# Fitting a minibinder to a Vibrio C1q domain-containing protein

A methionine stands out near the end of one helix in this target, a C1q domain-containing protein from Vibrio. Its flexible, greasy side chain is touched by both contacting helices of our 63-residue minibinder.

Target sequence: MLTSFQSFAAPGWSGKSKISSIYALNETQALVKLASFRNPHNCEVNSSGDIILNPLTNKTWFTILLSAHMAGKEVDIWVNASCDKTHWVGPTFATIGHVRIF

Starting binder: MFKKREEFISEVAKELKKIKNPEIRRRALTALSTILENLGDDADEELYELIIETVRKYVKESN

Folding the sequences together gives this model.
Amino acid sequence: MLTSFQSFAAPGWSGKSKISSIYALNETQALVKLASFRNPHNCEVNSSGDIILNPLTNKTWFTILLSAHMAGKEVDIWVNASCDKTHWVGPTFATIGHVRIF
Amino acid sequence: MFKKREEFISEVAKELKKIKNPEIRRRALTALSTILENLGDDADEELYELIIETVRKYVKESN
Repeated sequence: MLTSFQSFAAPGWSGKSKISSIYALNETQALVKLASFRNPHNCEVNSSGDIILNPLTNKTWFTILLSAHMAGKEVDIWVNASCDKTHWVGPTFATIGHVRIF
Repeated sequence: MFKKREEFISEVAKELKKIKNPEIRRRALTALSTILENLGDDADEELYELIIETVRKYVKESN
């Protein structure tokens, strides 16, 4: 009987939540911390963030997230089937795929 | 760079103070303070410009 390996990373929504912080590490790495993150793949996230994106290659998503953060609006973030790390912070963060603002 | 970082932080604060509604202004200042406190030493001018352009648009839309 083949046992499912359901714990490996698959894409999914983070869950509707306000942003608690944005951490702009460098021009290619920013971290978003959500007040509540479902964490569909159990990436090893920490207090610095939940989700990682490249703000300059994904300017539209970054500006939407920044604007939502300033407005105190909820977002829901589609995360890809992967976890990624920064140069400077140890655990892995969920990689961004899509953004919705409420 | 250290001087560019201080100039950037000052410019963001100046823009946010233009928001007329005090509750909106306070919320935006709080939100931006978390990003400004968490600017990496390797952040550079293109990212600063993206942030300040976004702030300016938000200020205009809030008034």

All the structures and binding effects described here are computed predictions, with no measurements behind them.

That methionine is the target's Met70, on a helix that also presents Lys59, Phe62, Thr63, Leu66 and His69. Alongside runs a strand from Ser20 to Asn26, followed by an acidic loop residue, Glu27. The binder covers this site with helix 2, helix 3 and the loop between them.

Each variant is built on and compared with the baseline, the best design so far. Mutated positions always belong to the binder, and the partners they touch belong to the target.

## I35W/D42H

Ile35, in helix 2, packs against the target's Ile22, while loop residue Asp42 only grazes Leu25, Asn26 and Glu27. Predicted affinity following I35W/D42H turns out essentially unchanged. Trp35 still meets Ile22 and His42 brushes Leu25, so the larger ring seems to fit without finding new partners. Neither mutation is kept.

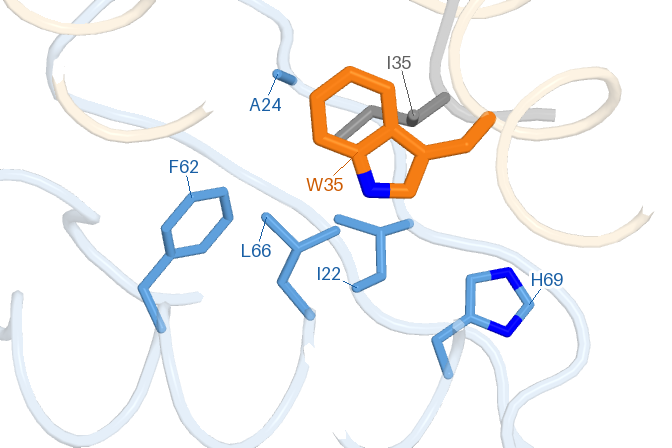
I35W near the target's Ile22, Phe62 and Leu66, with the old side chain in gray, the new one in orange and target residues in blue. Only one of the repeated predictions is pictured each time, with dashes for its possible hydrogen bonds; the text follows the consensus of the predictions, so the two can differ.

## L50Y

Leu50, in helix 3, rests on the target's Lys59, Phe62 and Thr63. The predicted call on L50Y is that it sharply reduces binding. The variant has no reliable bound structure, but a rigid ring with a polar tip plausibly fits poorly where leucine nestles against the target helix.

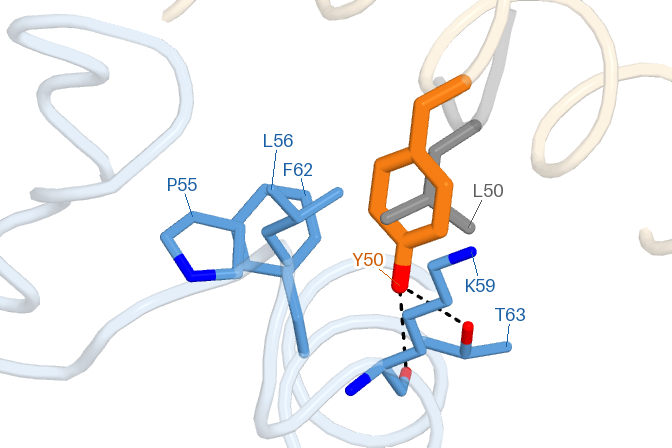
L50Y beside the target's Lys59, Phe62 and Thr63.

## T34I/N38D

Thr34, in helix 2, touches the target's Ser21, and Asn38 in the loop lies against Tyr23. T34I/N38D seems to diminish predicted affinity severely, leaving the binder's placement uncertain. One mutation removes a hydroxyl beside the target strand and the other adds a negative charge. Either could be responsible.

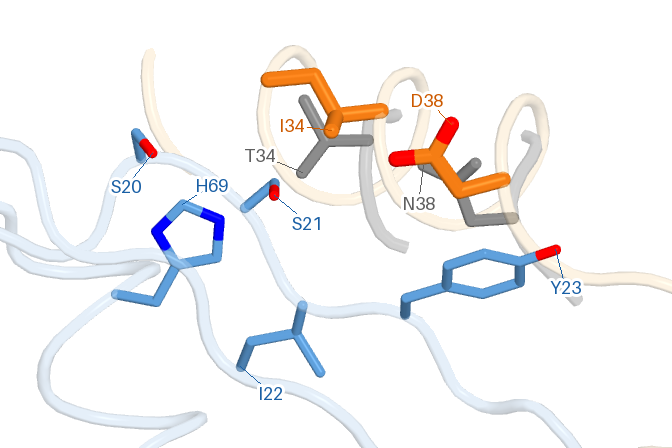
T34I/N38D overlaid on the baseline pose, near the target's Ser21, Ile22 and Tyr23.

## T34L

Here Thr34, the neighbor of the target's Ser21, changes alone. The binder carrying T34L falls far short of the baseline in modelled binding and finds no convincing position. A strand edge exposes polar backbone groups, and covering them with pure hydrocarbon may cost them their water without offering a substitute.

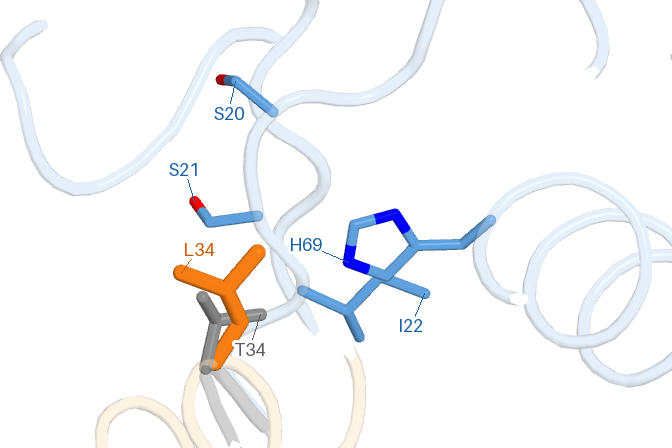
T34L overlaid on the baseline pose, near the target's Ser20, Ser21 and His69.

## E46D/I51Y

In helix 3, Glu46 touches the target's Leu56 and forms a salt bridge with Lys59, while Ile51 packs on Phe62 and Leu66. Should E46D/I51Y be made, recognition of the target is predicted to deteriorate badly. No dependable complex emerges. Aspartate may be too short for the salt bridge, or tyrosine may crowd the hydrophobic patch.

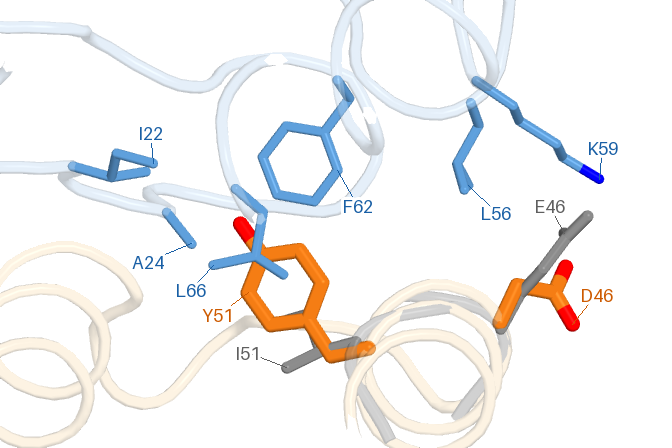
E46D/I51Y overlaid on the baseline pose, near the target's Lys59, Phe62 and Leu66.

## N38A

Asn38 sits just past helix 2, against the target's Tyr23. After N38A, the binder is expected to hold on far more loosely than the baseline does, and its pose becomes unclear. Alanine offers less surface to the target. Asparagine also often shapes turns at helix ends, so the binder's own loop may suffer.

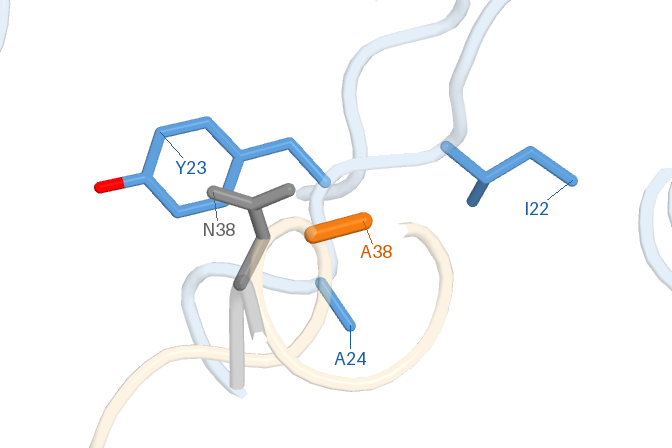
N38A overlaid on the baseline pose, near the target's Ile22, Tyr23 and Ala24.

## L47F/L50R

Leu47, early in helix 3, contacts the target's Pro55, and Leu50 lies on Lys59, Phe62 and Thr63. Computed affinity following L47F/L50R turns out much lower, with no trustworthy binding mode. Arginine would put a positive charge near Lys59, and position 50 has already rejected tyrosine. That makes L50R the likelier culprit, though the pair cannot prove it.

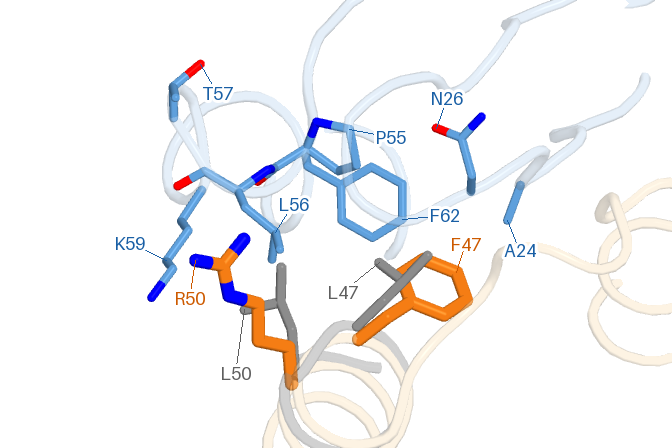
L47F/L50R overlaid on the baseline pose, near the target's Pro55, Lys59 and Phe62.

## D42S

Asp42 makes only glancing contact with the target's Leu25, Asn26 and Glu27. For D42S, the predicted call is reduced binding, and the model cannot settle on a pose. Such faint contacts do not explain the loss, especially as histidine was tolerated here alongside I35W.

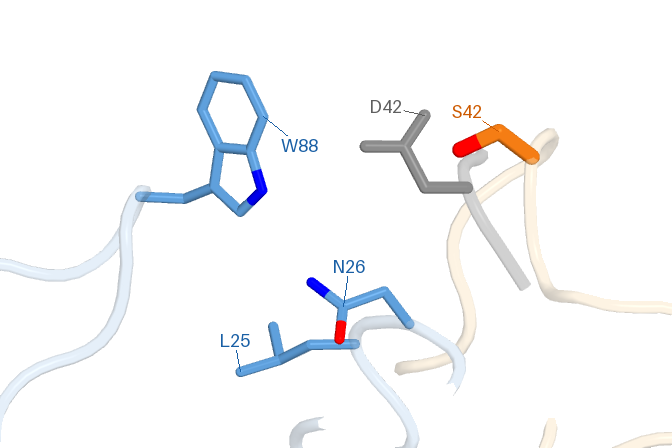
D42S overlaid on the baseline pose, near the target's Leu25, Asn26 and Trp88.

## D44S

Loop residue Asp44 presses against the target's Glu27, bringing two negative charges together. D44S seems to enhance predicted affinity greatly. Ser44 keeps the contact and forms a hydrogen bond with Glu27, so a likely repulsion gives way to an attraction. This variant becomes the baseline.

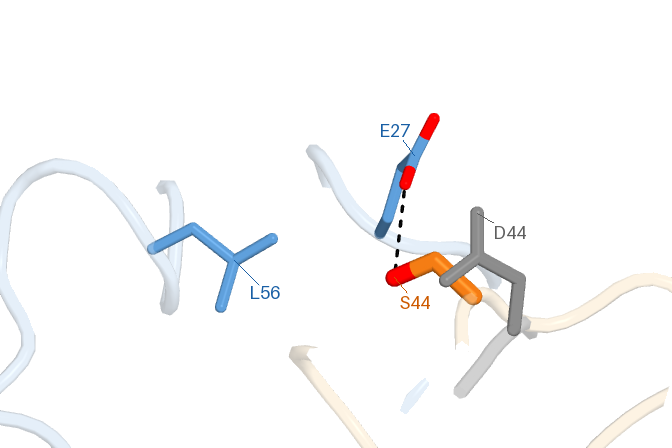
D44S beside the target's Glu27 and Leu56.

## L32M

Leu32, in helix 2, touches the target's Met70 in the new baseline. Carrying L32M, the binder roughly matches that baseline in predicted binding. Met32 reaches both Leu66 and Met70, and the binder's Gly40 gains a backbone hydrogen bond with the target's Ala24. However, the binder's Ala31 and Thr34 give up some packing, which may cancel the gains. Leucine stays.

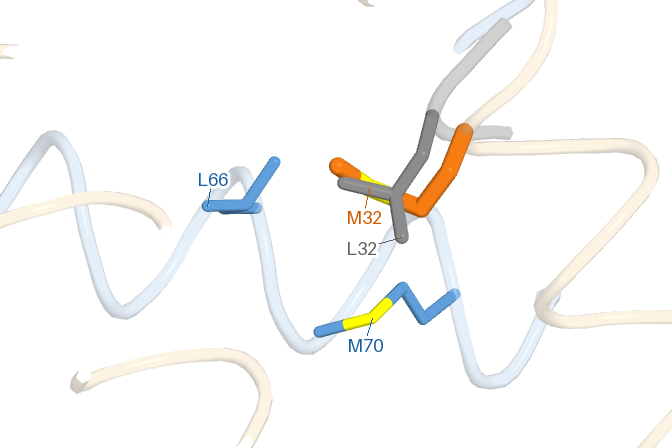
L32M beside the target's Leu66 and Met70.

## A31Q

Ala31, in helix 2, lies against the target's His69 and Met70, and its backbone hydrogen-bonds to His69. Should A31Q be made, recognition is expected to deteriorate sharply. Gln31 keeps those contacts and even adds a hydrogen bond to the His69 backbone. But the binder's Arg27 and Ala28 lose Met70, and Thr34 loses Ile22, suggesting that the longer side chain props helix 2 away from the surface.

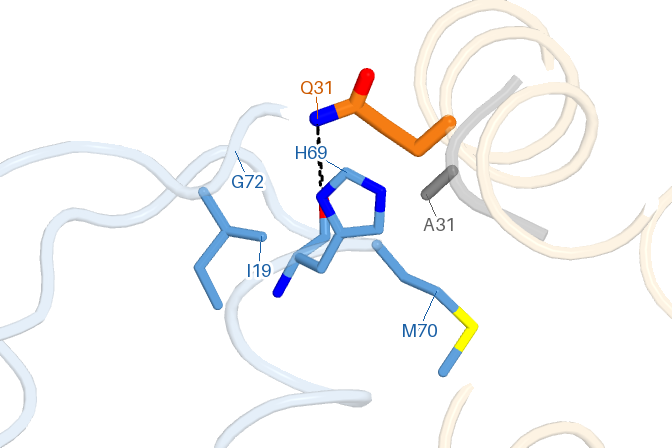
A31Q beside the target's His69, Met70 and Gly72.

## L47F/Y58F

Leu47 touches the target's Pro55 and Leu56. At the far end of helix 3, Tyr58 packs on Met70 and Ala71 and hydrogen-bonds to the Met70 backbone. After L47F/Y58F, the binder is predicted to hold on more tightly than the baseline does.

Phe47 spreads across Ala24, Glu27, Pro55, Leu56 and Phe62, apparently filling a hollow between the target's strand and helix. Phe58 gives up the hydrogen bond but keeps its packing, and the binder's Met70-side neighbor on that helix, Leu66, is now touched by binder residues Leu32 and Ile35. The wider reach of Phe47 is an appealing explanation, but neither mutation is isolated. Both enter the baseline.

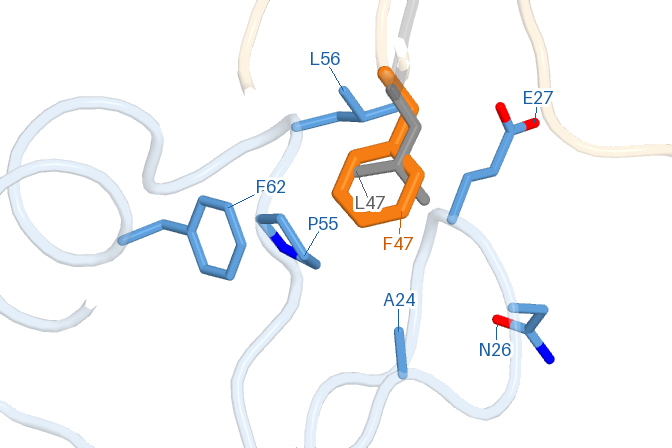
L47F among the target's Ala24, Glu27, Pro55, Leu56 and Phe62.

## L32M/T34Q

Leu32 now rests on the target's Leu66 and Met70, while Thr34 only skims Ser21, Ile22 and Tyr23. Predicted affinity following L32M/T34Q turns out higher.

Gln34 hydrogen-bonds to the backbone of the target's Ser20 and Ile22 and to His69, linking strand and helix. Met32 retains only Leu66. Elsewhere, the binder's Arg27 and Leu39 gain hydrogen bonds to the target backbone at Met70 and Ala24, respectively. L32M alone was neutral on an earlier baseline, so glutamine probably drives the gain, its amide suiting the polar strand edge. Both mutations carry forward.

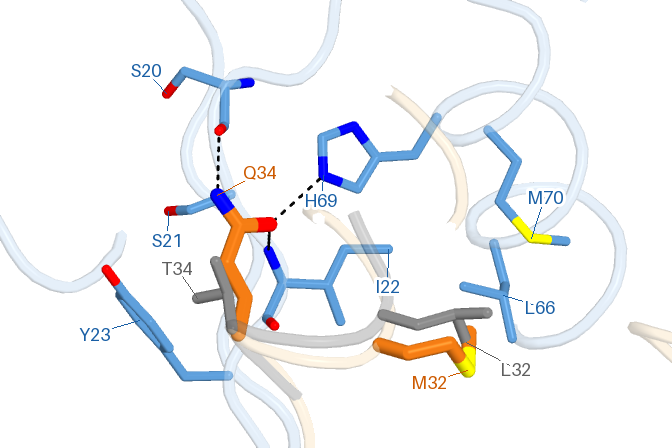
L32M/T34Q near the target's Ser20, Ile22, Leu66 and His69.

## S44N/F58Y

Ser44 hydrogen-bonds to the target's Glu27 through both side chain and backbone, and Phe58 covers Met70 and Ala71. The prediction for S44N/F58Y is reduced binding. Asn44 touches Glu27 but makes neither hydrogen bond, while Tyr58 packs as before without recovering its bond to Met70. The lost bonds at position 44 are a plausible cause, though the tyrosine may contribute.

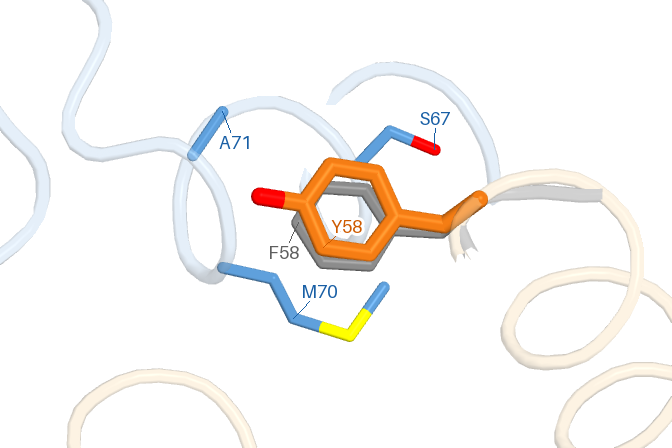
F58Y beside the target's Ser67, Met70 and Ala71.

## R27K/E37S

In helix 2, Arg27 lies across the target's Met70, Ala71 and Gly72 and hydrogen-bonds to the Met70 backbone. Glu37 just brushes Tyr23. R27K/E37S seems to diminish modelled affinity. Lys27 hardly reaches the target, Ser37 has no lasting contact, and the binder's Leu39 loses its backbone bond to Ala24. Lysine preserves the charge, so arginine's reach and broad hydrogen-bonding tip may be what is missed.

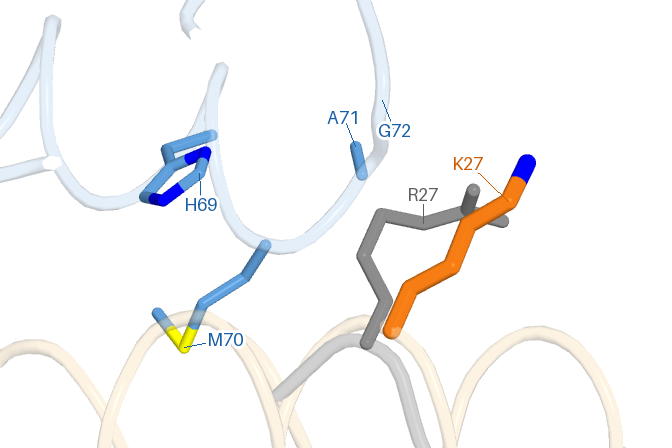
R27K near the target's Met70, Ala71 and Gly72.

## A31H/S44R

Ala31 sits against the target's His69, and Ser44 is hydrogen-bonded to Glu27. With A31H/S44R, the binder underperforms the baseline in predicted binding. Arg44 forms a salt bridge with Glu27 and His31 still touches His69, yet the binder's Arg27 and Gln34 lose their bonds to the Met70 and Ser20 backbones. As with A31Q, bulk at position 31 may shift helix 2, although arginine's share is unknown.

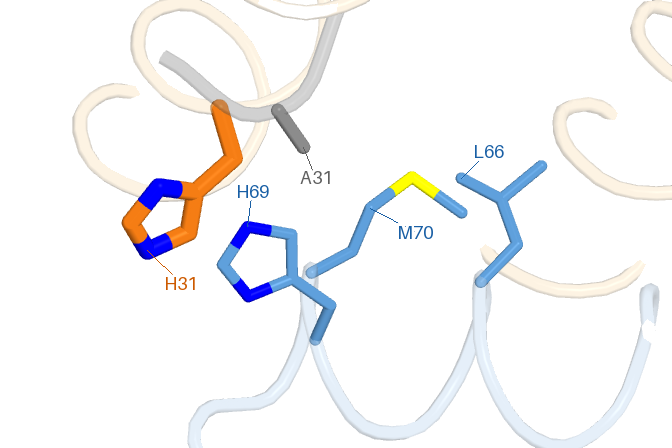
A31H near the target's Leu66, His69 and Met70.

## R27Y/E46A

Arg27 bonds to the target's Met70 backbone at the end of the helix, while Glu46 packs on Leu56 and pairs with Lys59. Should R27Y/E46A be made, predicted recognition will deteriorate. Tyr27 preserves the packing on Met70, Ala71 and Gly72 but not the hydrogen bond, and Ala46 keeps only a faint touch on Leu56. Two polar anchors vanish together, and either loss could matter.

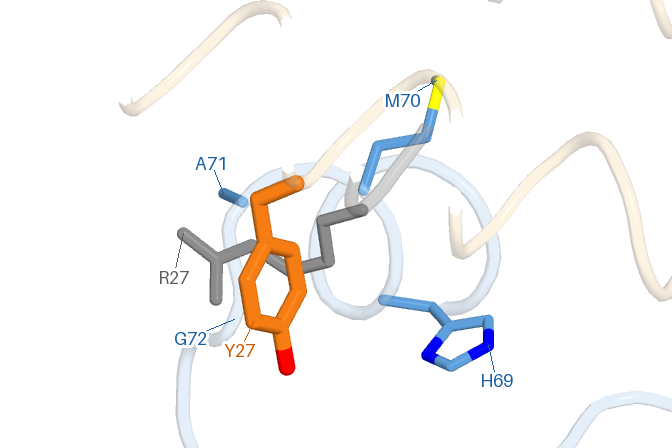
R27Y near the target's Met70, Ala71 and Gly72.

## I35F

Ile35 packs on the target's Ile22 and Leu66 and shares a backbone hydrogen bond with Ile22. After I35F, the binder is expected to hold on about as tightly as the baseline does. Phe35 extends to Ala24 and Phe62, but that backbone bond disappears, as do the bonds from the binder's Arg27 to Met70 and from Gln34 to Ser20. Extra packing appears to be traded for polar contacts, and isoleucine stays.

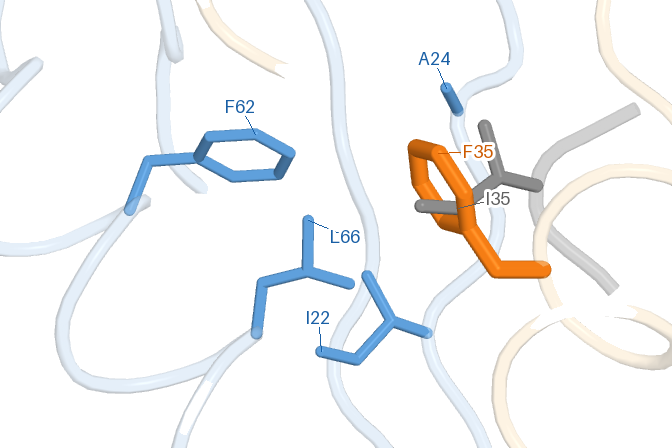
I35F among the target's Ile22, Ala24, Phe62 and Leu66.

## I24W/Q34I

Ile24, in helix 2, is only just in contact with the target's Met70. Gln34 hydrogen-bonds to Ser20, Ile22 and His69. Computed affinity following I24W/Q34I turns out far lower. Trp24 remains peripheral, while Ile34 touches Ser21 and Tyr23 but makes none of glutamine's hydrogen bonds. The binder's Ile35 and Leu39 also lose their backbone bonds to the strand. Tryptophan is not cleared, but the result fits the earlier losses with hydrocarbon side chains at position 34.

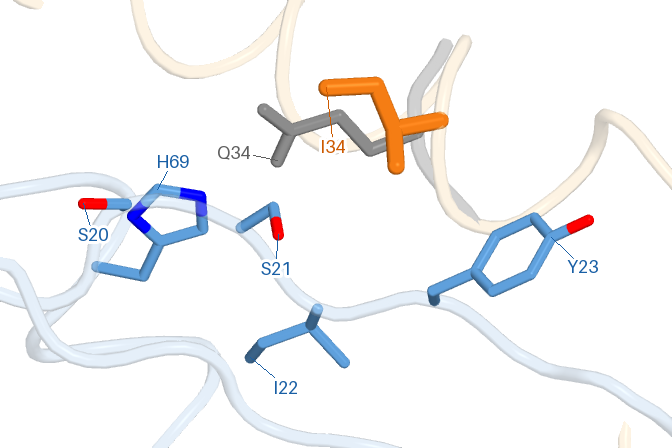
Q34I near the target's Ser20, Ser21, Ile22, Tyr23 and His69.

## What this target wants

The best design carries L32M/T34Q/D44S/L47F/Y58F. It is predicted to bind far better than the starting binder, with a confidently modelled interface.

Final binder: MFKKREEFISEVAKELKKIKNPEIRRRALTAMSQILENLGDDASEEFYELIIETVRKFVKESN

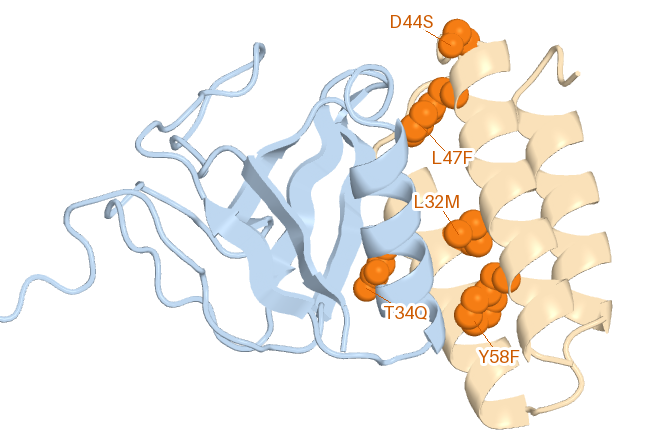
The final complex, with the target in pale blue, the binder in pale orange and the side chains that differ from the start as orange spheres.

The predictions favor a hydrophobic center with well-fitted polar contacts around it. In the center, binder position 47 suits phenylalanine, reaching the target's Pro55, Leu56 and Phe62, and position 50 does best as leucine. Positions 32, 35 and 58 supply greasy surfaces for the target's Ile22, Leu66 and Met70. The first two tolerate other hydrophobic side chains without an evident gain.

Around the rim, the clearest preference is serine at binder position 44, a small hydrogen-bond donor for the target's Glu27. The models also favor glutamine at 34 for the strand edge and His69, and asparagine at 38. With less certainty, since they change only in pairs, they favor arginine at 27 for the Met70 backbone and glutamate at 46 for Lys59.

They disfavor an acid facing the target's Glu27, pure hydrocarbon at binder position 34, tyrosine or arginine at 50, and the larger replacements tried for Ala31. A new hydrogen bond or a bigger ring appears worthwhile only when the neighboring contacts survive it.